A tryptophan sits at the end of a short strand in our target, flanked by a serine and an arginine, with helices nearby that mix greasy and acidic side chains. The protein is NADH dehydrogenase [ubiquinone] 1 alpha subcomplex assembly factor 3 from leotiomyceta, or possibly one domain of it, and the binder is a nanobody. Every structure and binding change here is computed, and none is measured.

The target: MASESTLSALNVLADVAGPSTAIDACLPDGFQLDNGMRITDGDGCLLVDGEVFSWRPWEAGKGGGDSRGGMRAMINEKGQWDVNEEVWGVLKLVWPKPDLLILGLGASVYPISPATRRQINLLGIRIEVQDTRNAAAQFNLLATERGVQEVAAALIPVGWKPKP

The starting nanobody: QVQLVESGGGLVQTGDSLRLSCAASGRTFSIPTVGWFRQAPGKERELVAAIISSIYLIYYADFAKGRFTISRDNAKNMLYLRMSSLKPEDTAVYYCAARTELTLGFGAEEFDYWGQGTQVTVSS

Predicted complex (target, then binder):
């Protein structure tokens, strides 16, 4: 018996195309997906249950603003990647929740704040932190091997410049 | 309490680009979800794209991915849809829509406020 995801159950169309959504390229200002979608303007990418979204975590909270492609404040005073919990809203709404979230933080790996790690762990989701290129490769592999319901990815473009 | 007015439709050729605009007025333009739908003759309204501002996401229907871009200008209370590489099958009435509840459903019945629509016709 196949478990129906919350995205399918919430969408009255129930015919959400579930073709694999693989990341073809990590670009300085976004992403190219194998379904033809191109994410631009420095937007992040969130992949959940076979769906892909443009994602703008820097717009939440005090550090959020209308910064485009530049210094988008997601690094706290301790040098940790830190975001408002609201940016995880899709993960709070989906059922079943993915077992693993792969987080790609741009051109390199940054530590995430304990608060940000807790936000995801409280949802029952394990988190793996990598640079965006490695995160995308791991997502493509694991989504194929385990299924799109089991693993999600949240990716920041490789051109993102952290603010010290 | 929210009024939406679309503009920018018209007759264009296959391969052209077109930008649709939606002017919002009233007290609630900060509504969590705004988006564009389209309806071809004899078909149901279908989602084109949506901005889910409260969780910082943008969603595109499969046919729109790679060709259409939704954006907004909060200072002007405007929502836009830039359509490129237009095809005859994109011919439809395009509607601006908004809703107040945060859900991930994108059926037309989930949306509370609608514009009157703007016709886009793409000739071969």

Residues are numbered sequentially along each chain, with no antibody scheme. Mutations are always in the binder, and each design builds on the running best. At first that is the starting nanobody, which the model cannot place reliably on the target.

The first design pairs Y56S in CDR2 with F106Y in CDR3, and is a predicted regression from the running best. One mutation removes an aromatic ring and the other adds a hydroxyl to one. Neither version settles into a dependable pose, so contacts cannot explain the drop.

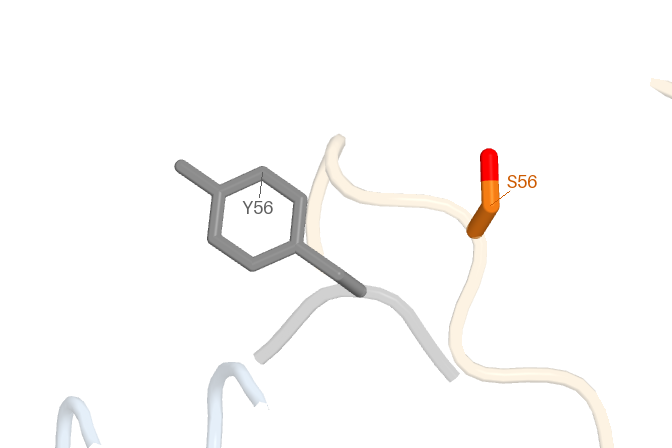
Y56S, with the old binder laid onto the new pose and no target residue near enough to draw; close-ups show old side chains in gray, new ones in orange and target residues in blue. Only one of the repeated predictions is pictured each time, with dashes for its possible hydrogen bonds; some don't hold up in repeat predictions, and the text doesn't count them.

G105L, in CDR3, likely makes a far tighter binder, and it becomes the running best. The model can now place the nanobody, yet the leucine has no consistent contact with the target. Leucine is less flexible than glycine and may steady the loop, but the contacts leave the gain unexplained.

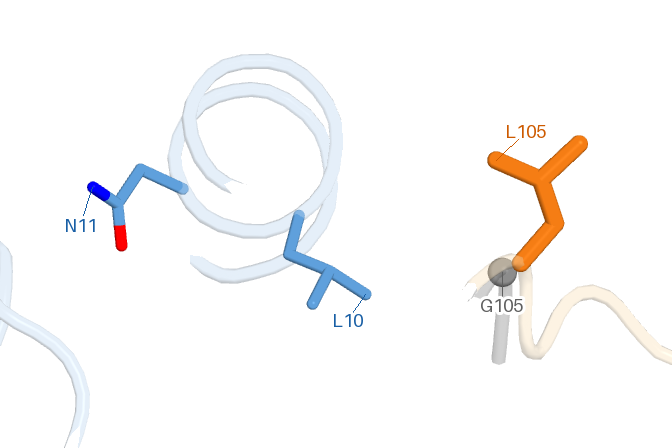
G105L, with the target's L10 and N11.

Next, CDR2 is changed by Y56F and L57V. What follows for predicted binding is a large enhancement, and both are kept. Like the tyrosine before it, F56 makes a backbone hydrogen bond with the target's R56 and lies against its E59, A60, E86 and V87. V57 keeps the leucine's contacts with the target's F53 and V90 but loses W55.

Shedding a hydroxyl may make the ring easier to bury, and valine's branched side chain suits an extended backbone. Either mutation could be responsible.

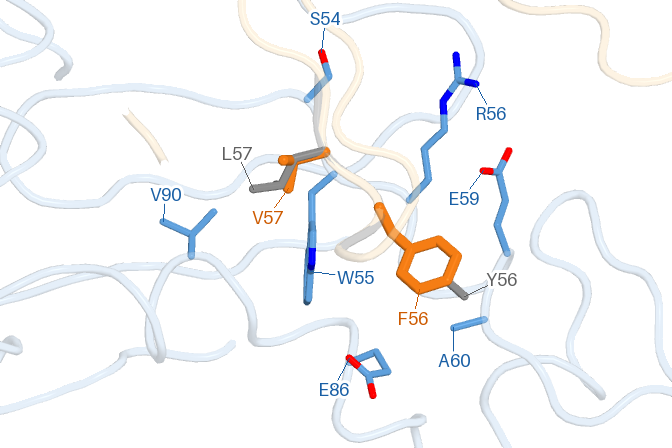
Y56F and L57V, with the target's S54, W55, R56, E59, A60, E86 and V90.

Summary for I31L, P32T, I52L and I58N: a predicted improvement, and all four carry forward. Positions 31 and 32 in CDR1 and 52 in CDR2 have no lasting target contact before or after. N58 keeps the isoleucine's backbone hydrogen bond with the target's S54 and adds a hydrogen bond to its R56, a natural partner for an amide. The binder's V57 also picks up the target's W55. The new bond is a plausible cause, though this design does not isolate it.

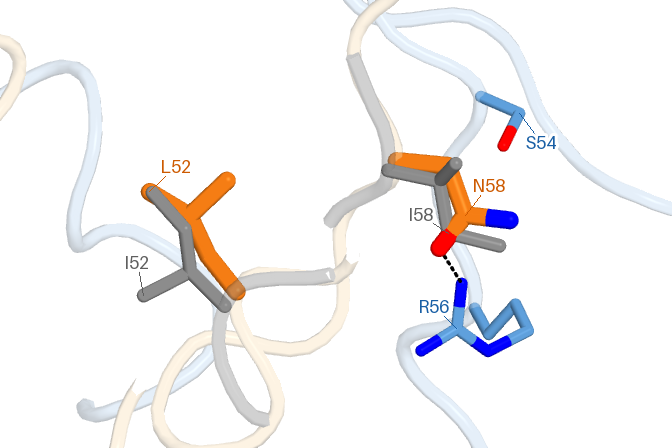
I58N and I52L, with the target's S54 and R56.

Under Y59F, in CDR2, predicted affinity holds about steady, so the running best keeps its tyrosine. Both rings rest on the target's E51 and F53. Phenylalanine gives up a hydrogen bond to E51 and gains contact with the target's L10, which may be an even trade.

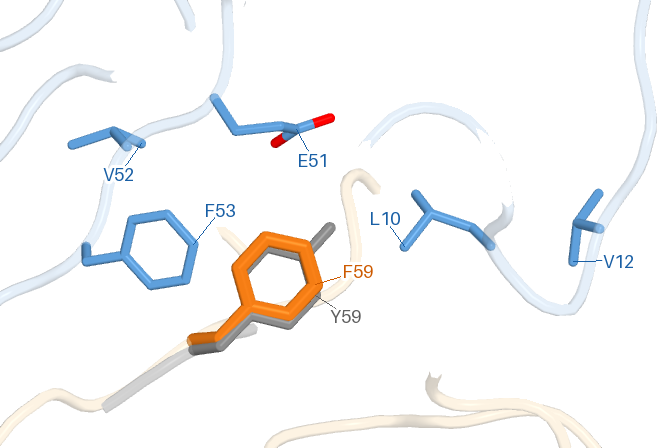
Y59F, with the target's L10, V12, E51, V52 and F53.

Combining F56G, N58I, L105K and F106Y gives a large predicted regression. Glycine keeps the backbone bond to the target's R56 but loses everything the ring touched, and I58 trades the hydrogen bond to that arginine for nonpolar contact. In CDR3, L105 has by now settled against the target's A9, whereas lysine only brushes L10. The faint contact at binder position 106 moves from the target's V12 to L10 and F53.

The pose shifts, and a new backbone bond from binder S54 to target G61 comes with V57 losing the target's W55. The missing ring is a good suspect, but one of several.

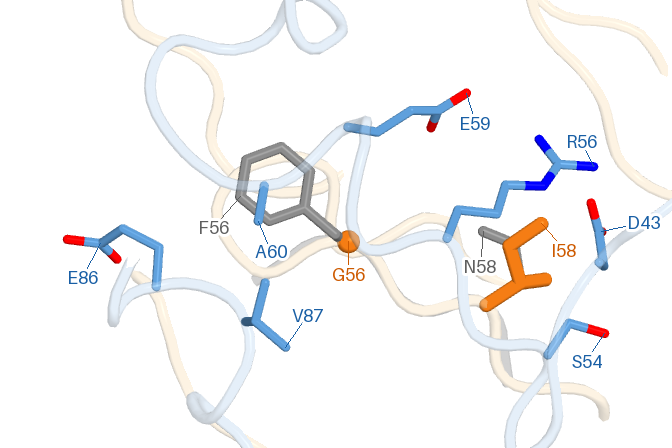
F56G and N58I, with the target's D43, S54, R56, E59, A60, E86 and V87.

V57Y with L104V likely makes a far looser binder. In the running best, V57 nestles among the target's F53, W55 and V90, while L104 in CDR3 covers its V90 and L93. The mutant cannot be placed reliably. Tyrosine may be too big for the first spot, or valine too short for the second.

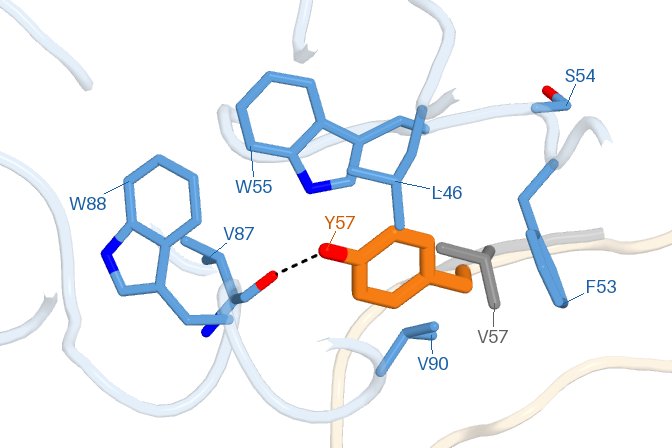
V57Y, with the target's L46, F53, S54, W55, V87, W88 and V90.

CDR2 is then changed by I55Y and V57D. The predicted result is severe impairment, again without a dependable pose. I55 normally lies over the target's G89, where a helix offers no side chain and a neighbor can come close. Tyrosine adds bulk there, while aspartate brings a charge to the greasy surface that held V57. Burying that charge would probably be costly, though the two effects are entangled.

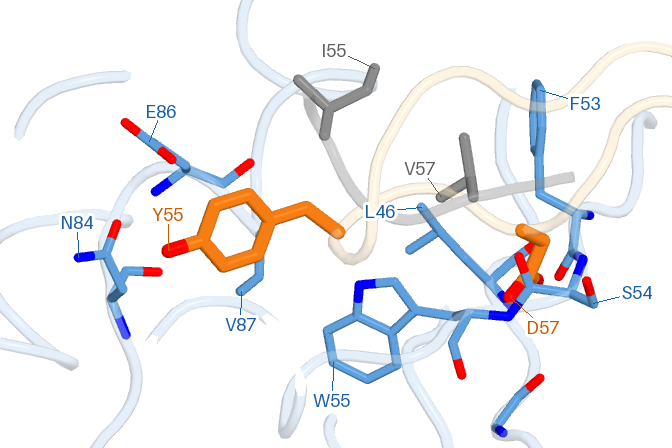
I55Y and V57D laid onto the earlier design's pose, with the target's G44, L46, F53, S54, W55, N84, E86 and V87.

Summary for S54A, I55M, N58K and L104R: a major predicted setback, with a shifted pose. Binder position 54 only grazes the target's E86 either way, and M55 extends from the target's G89 to V90 and L93. K58 forms a salt bridge with the target's D43, but it loses the hydrogen bond to R56 and puts a positive charge beside that arginine. R104 abandons the leucine's snug contact with the target's V90 and L93 and merely skims D49, L93 and V94. Both new charges look poorly matched to their surroundings.

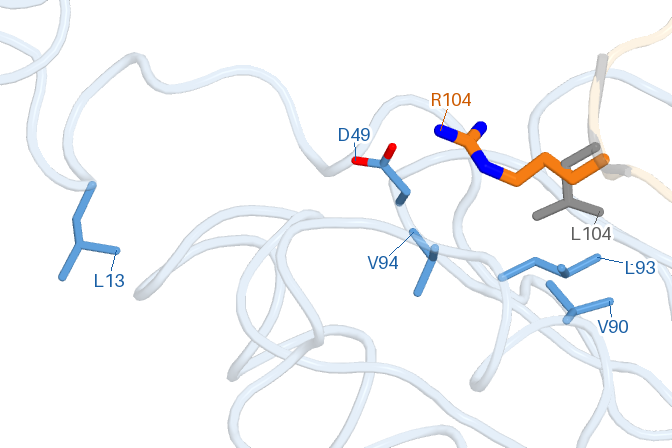
L104R, with the target's L13, D49, V90, L93 and V94.

Under F106V, predicted affinity goes down. The phenylalanine makes only glancing contact with the target's V12, and valine has no regular contact at all. So small a loss hardly explains the result, and the ring may also help shape CDR3.

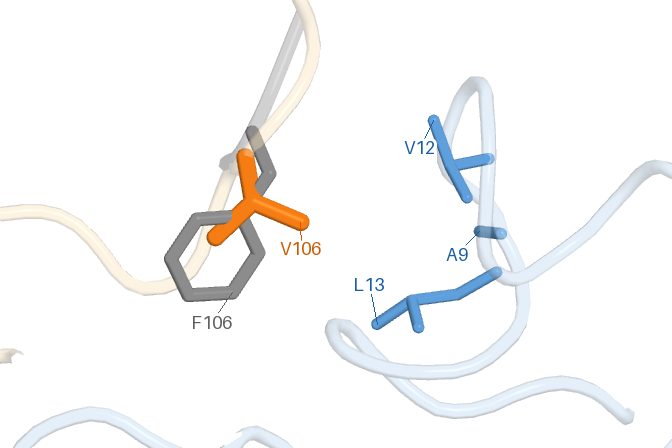
F106V, with the target's A9, V12 and L13.

F56K with F106H is a steep predicted regression, and the model can no longer settle on a pose. The target's E59 and E86 might seem to invite a lysine, but F56 also covers its A60 and V87, and its R56 is next door. A broad nonpolar face may matter more here than an opposite charge. The more polar ring at binder position 106, by the target's V12, could share the blame.

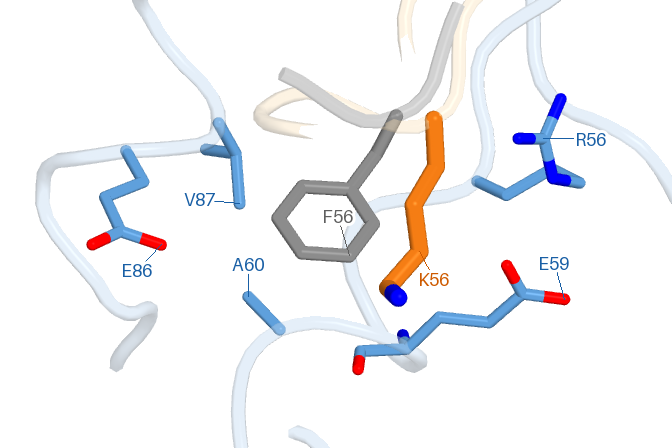
F56K laid onto the earlier design's pose, with the target's R56, E59, A60, E86 and V87.

Together, F29D, F56G, N58I and F106Y likely make a much looser binder. Position 29, in CDR1, has no stable target contact either way, and Y106 brushes the target's F53 instead of V12. Once more, G56 loses the ring's contacts and I58 loses the hydrogen bond to the target's R56. The pose shifts, with binder S54 bonding to the backbone of target G61 and V57 leaving the target's W55. L105 is intact this time, so the three mutations shared with the earlier F56G design look like the common problem.

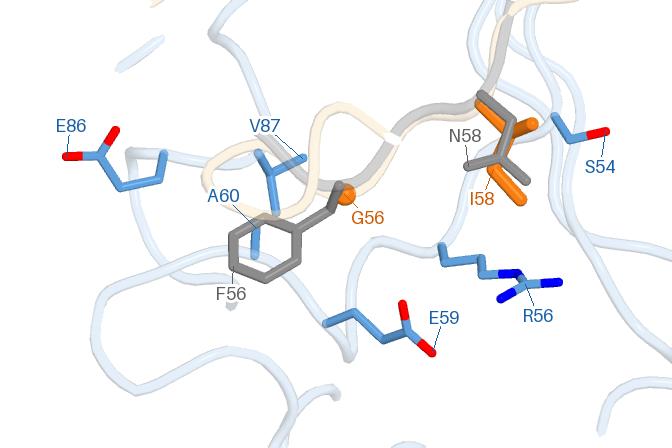
F56G and N58I, with the target's S54, R56, E59, A60, E86 and V87.

CDR3 is changed by G107R. There is essentially no net effect on predicted binding, and the glycine stays. Neither residue holds a contact with the target, so the arginine probably just sits in solvent.

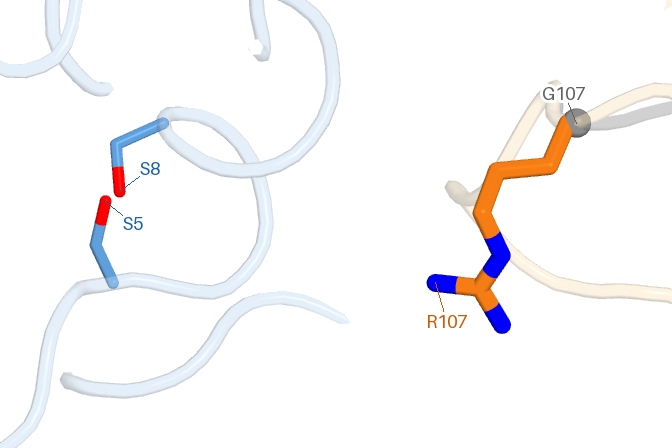
G107R, with the target's S5 and S8.

Summary for I55Y on its own: a large predicted setback. The tyrosine still covers the target's G89 and also reaches L93, but the binder's L102 loses its own contact with L93. The ring seems to crowd out a neighbor. This also shows that the earlier pairing did not need V57D to fare badly.

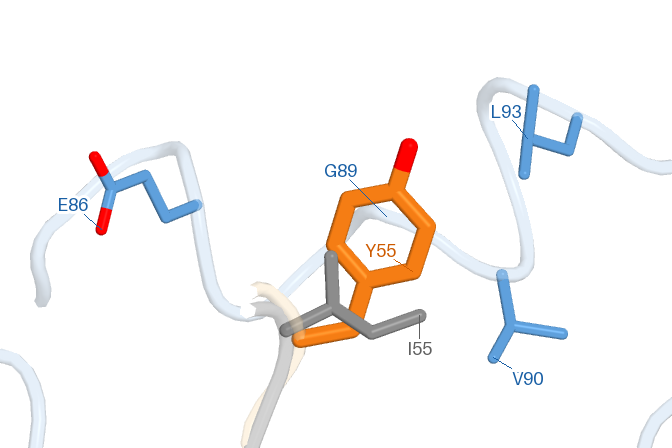
I55Y, with the target's E86, G89, V90 and L93.

Under L102Y, in CDR3, predicted affinity goes down. Leucine and tyrosine both lean on the target's L93, so the contacts offer no clear reason. A compact aliphatic side chain may simply fit that helix better.

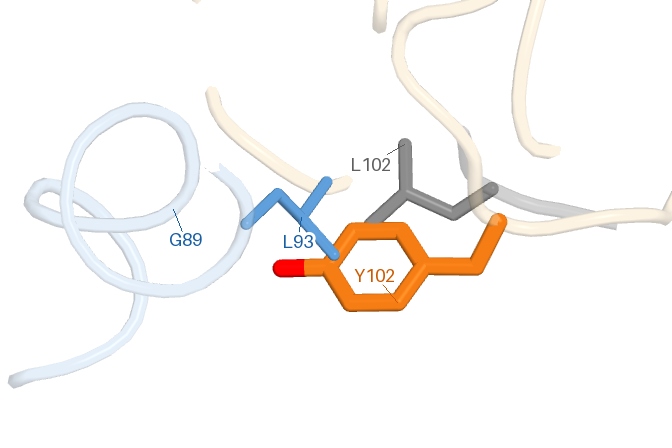
L102Y, with the target's G89 and L93.

N58R, Y59I, T103G and F106L add up to a large predicted regression, and the pose shifts. Like the lysine before it, R58 forms a salt bridge with the target's D43 while replacing the hydrogen bond to R56 with a nearby like charge. I59 stays against the target's E51 and F53 but cannot hydrogen bond to E51. Binder position 103 has no steady contact either way, and L106 grazes the target's L10 instead of V12. Repulsion at position 58 would fit both designs that put a positive charge there, though neither tests it alone.

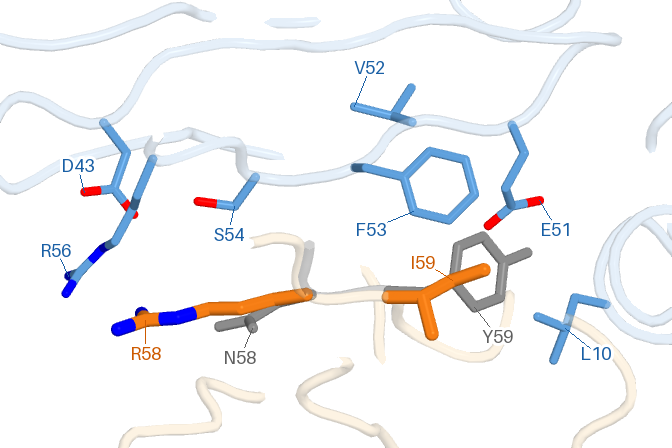
N58R and Y59I, with the target's L10, D43, E51, V52, F53, S54 and R56.

The best design overall is the fourth, which carries I31L, P32T, I52L, Y56F, L57V, I58N and G105L. It is predicted to bind far better than the start, with a confidently modelled interface.

Its sequence: QVQLVESGGGLVQTGDSLRLSCAASGRTFSLTTVGWFRQAPGKERELVAAILSSIFVNYYADFAKGRFTISRDNAKNMLYLRMSSLKPEDTAVYYCAARTELTLLFGAEEFDYWGQGTQVTVSS

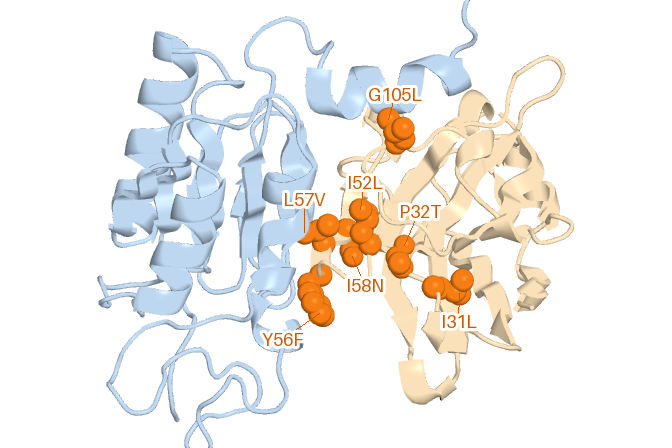
The final complex, with the target in pale blue, the binder in pale orange and the side chains that differ from the start as orange spheres.

For this target, the predictions favor a CDR2 that runs along the tryptophan's strand, with backbone hydrogen bonds to the target's S54 and R56. On the binder, they favor isoleucine at 55 over the target's G89, phenylalanine at 56 across E59, A60, E86 and V87, and a small hydrophobe at 57 against F53, W55 and V90. Position 58 suits a neutral hydrogen-bonding partner for the target's R56, and 59 takes tyrosine or phenylalanine. From the framework, Y60 and K65 rest on the target's M37, and K65 forms a salt bridge with its E51.

In CDR3, the predictions favor leucines at 102 and 104 on the helix bearing the target's V90 and L93, another at 105 by its A9, and phenylalanine at 106. They disfavor tyrosine at binder positions 55 and 102 and valine at 106. On the weaker evidence of combined mutations, they also argue against losing the ring at 56, bulk or charge at 57, a shorter side chain at 104, and positive charge at 58, 104 or 105.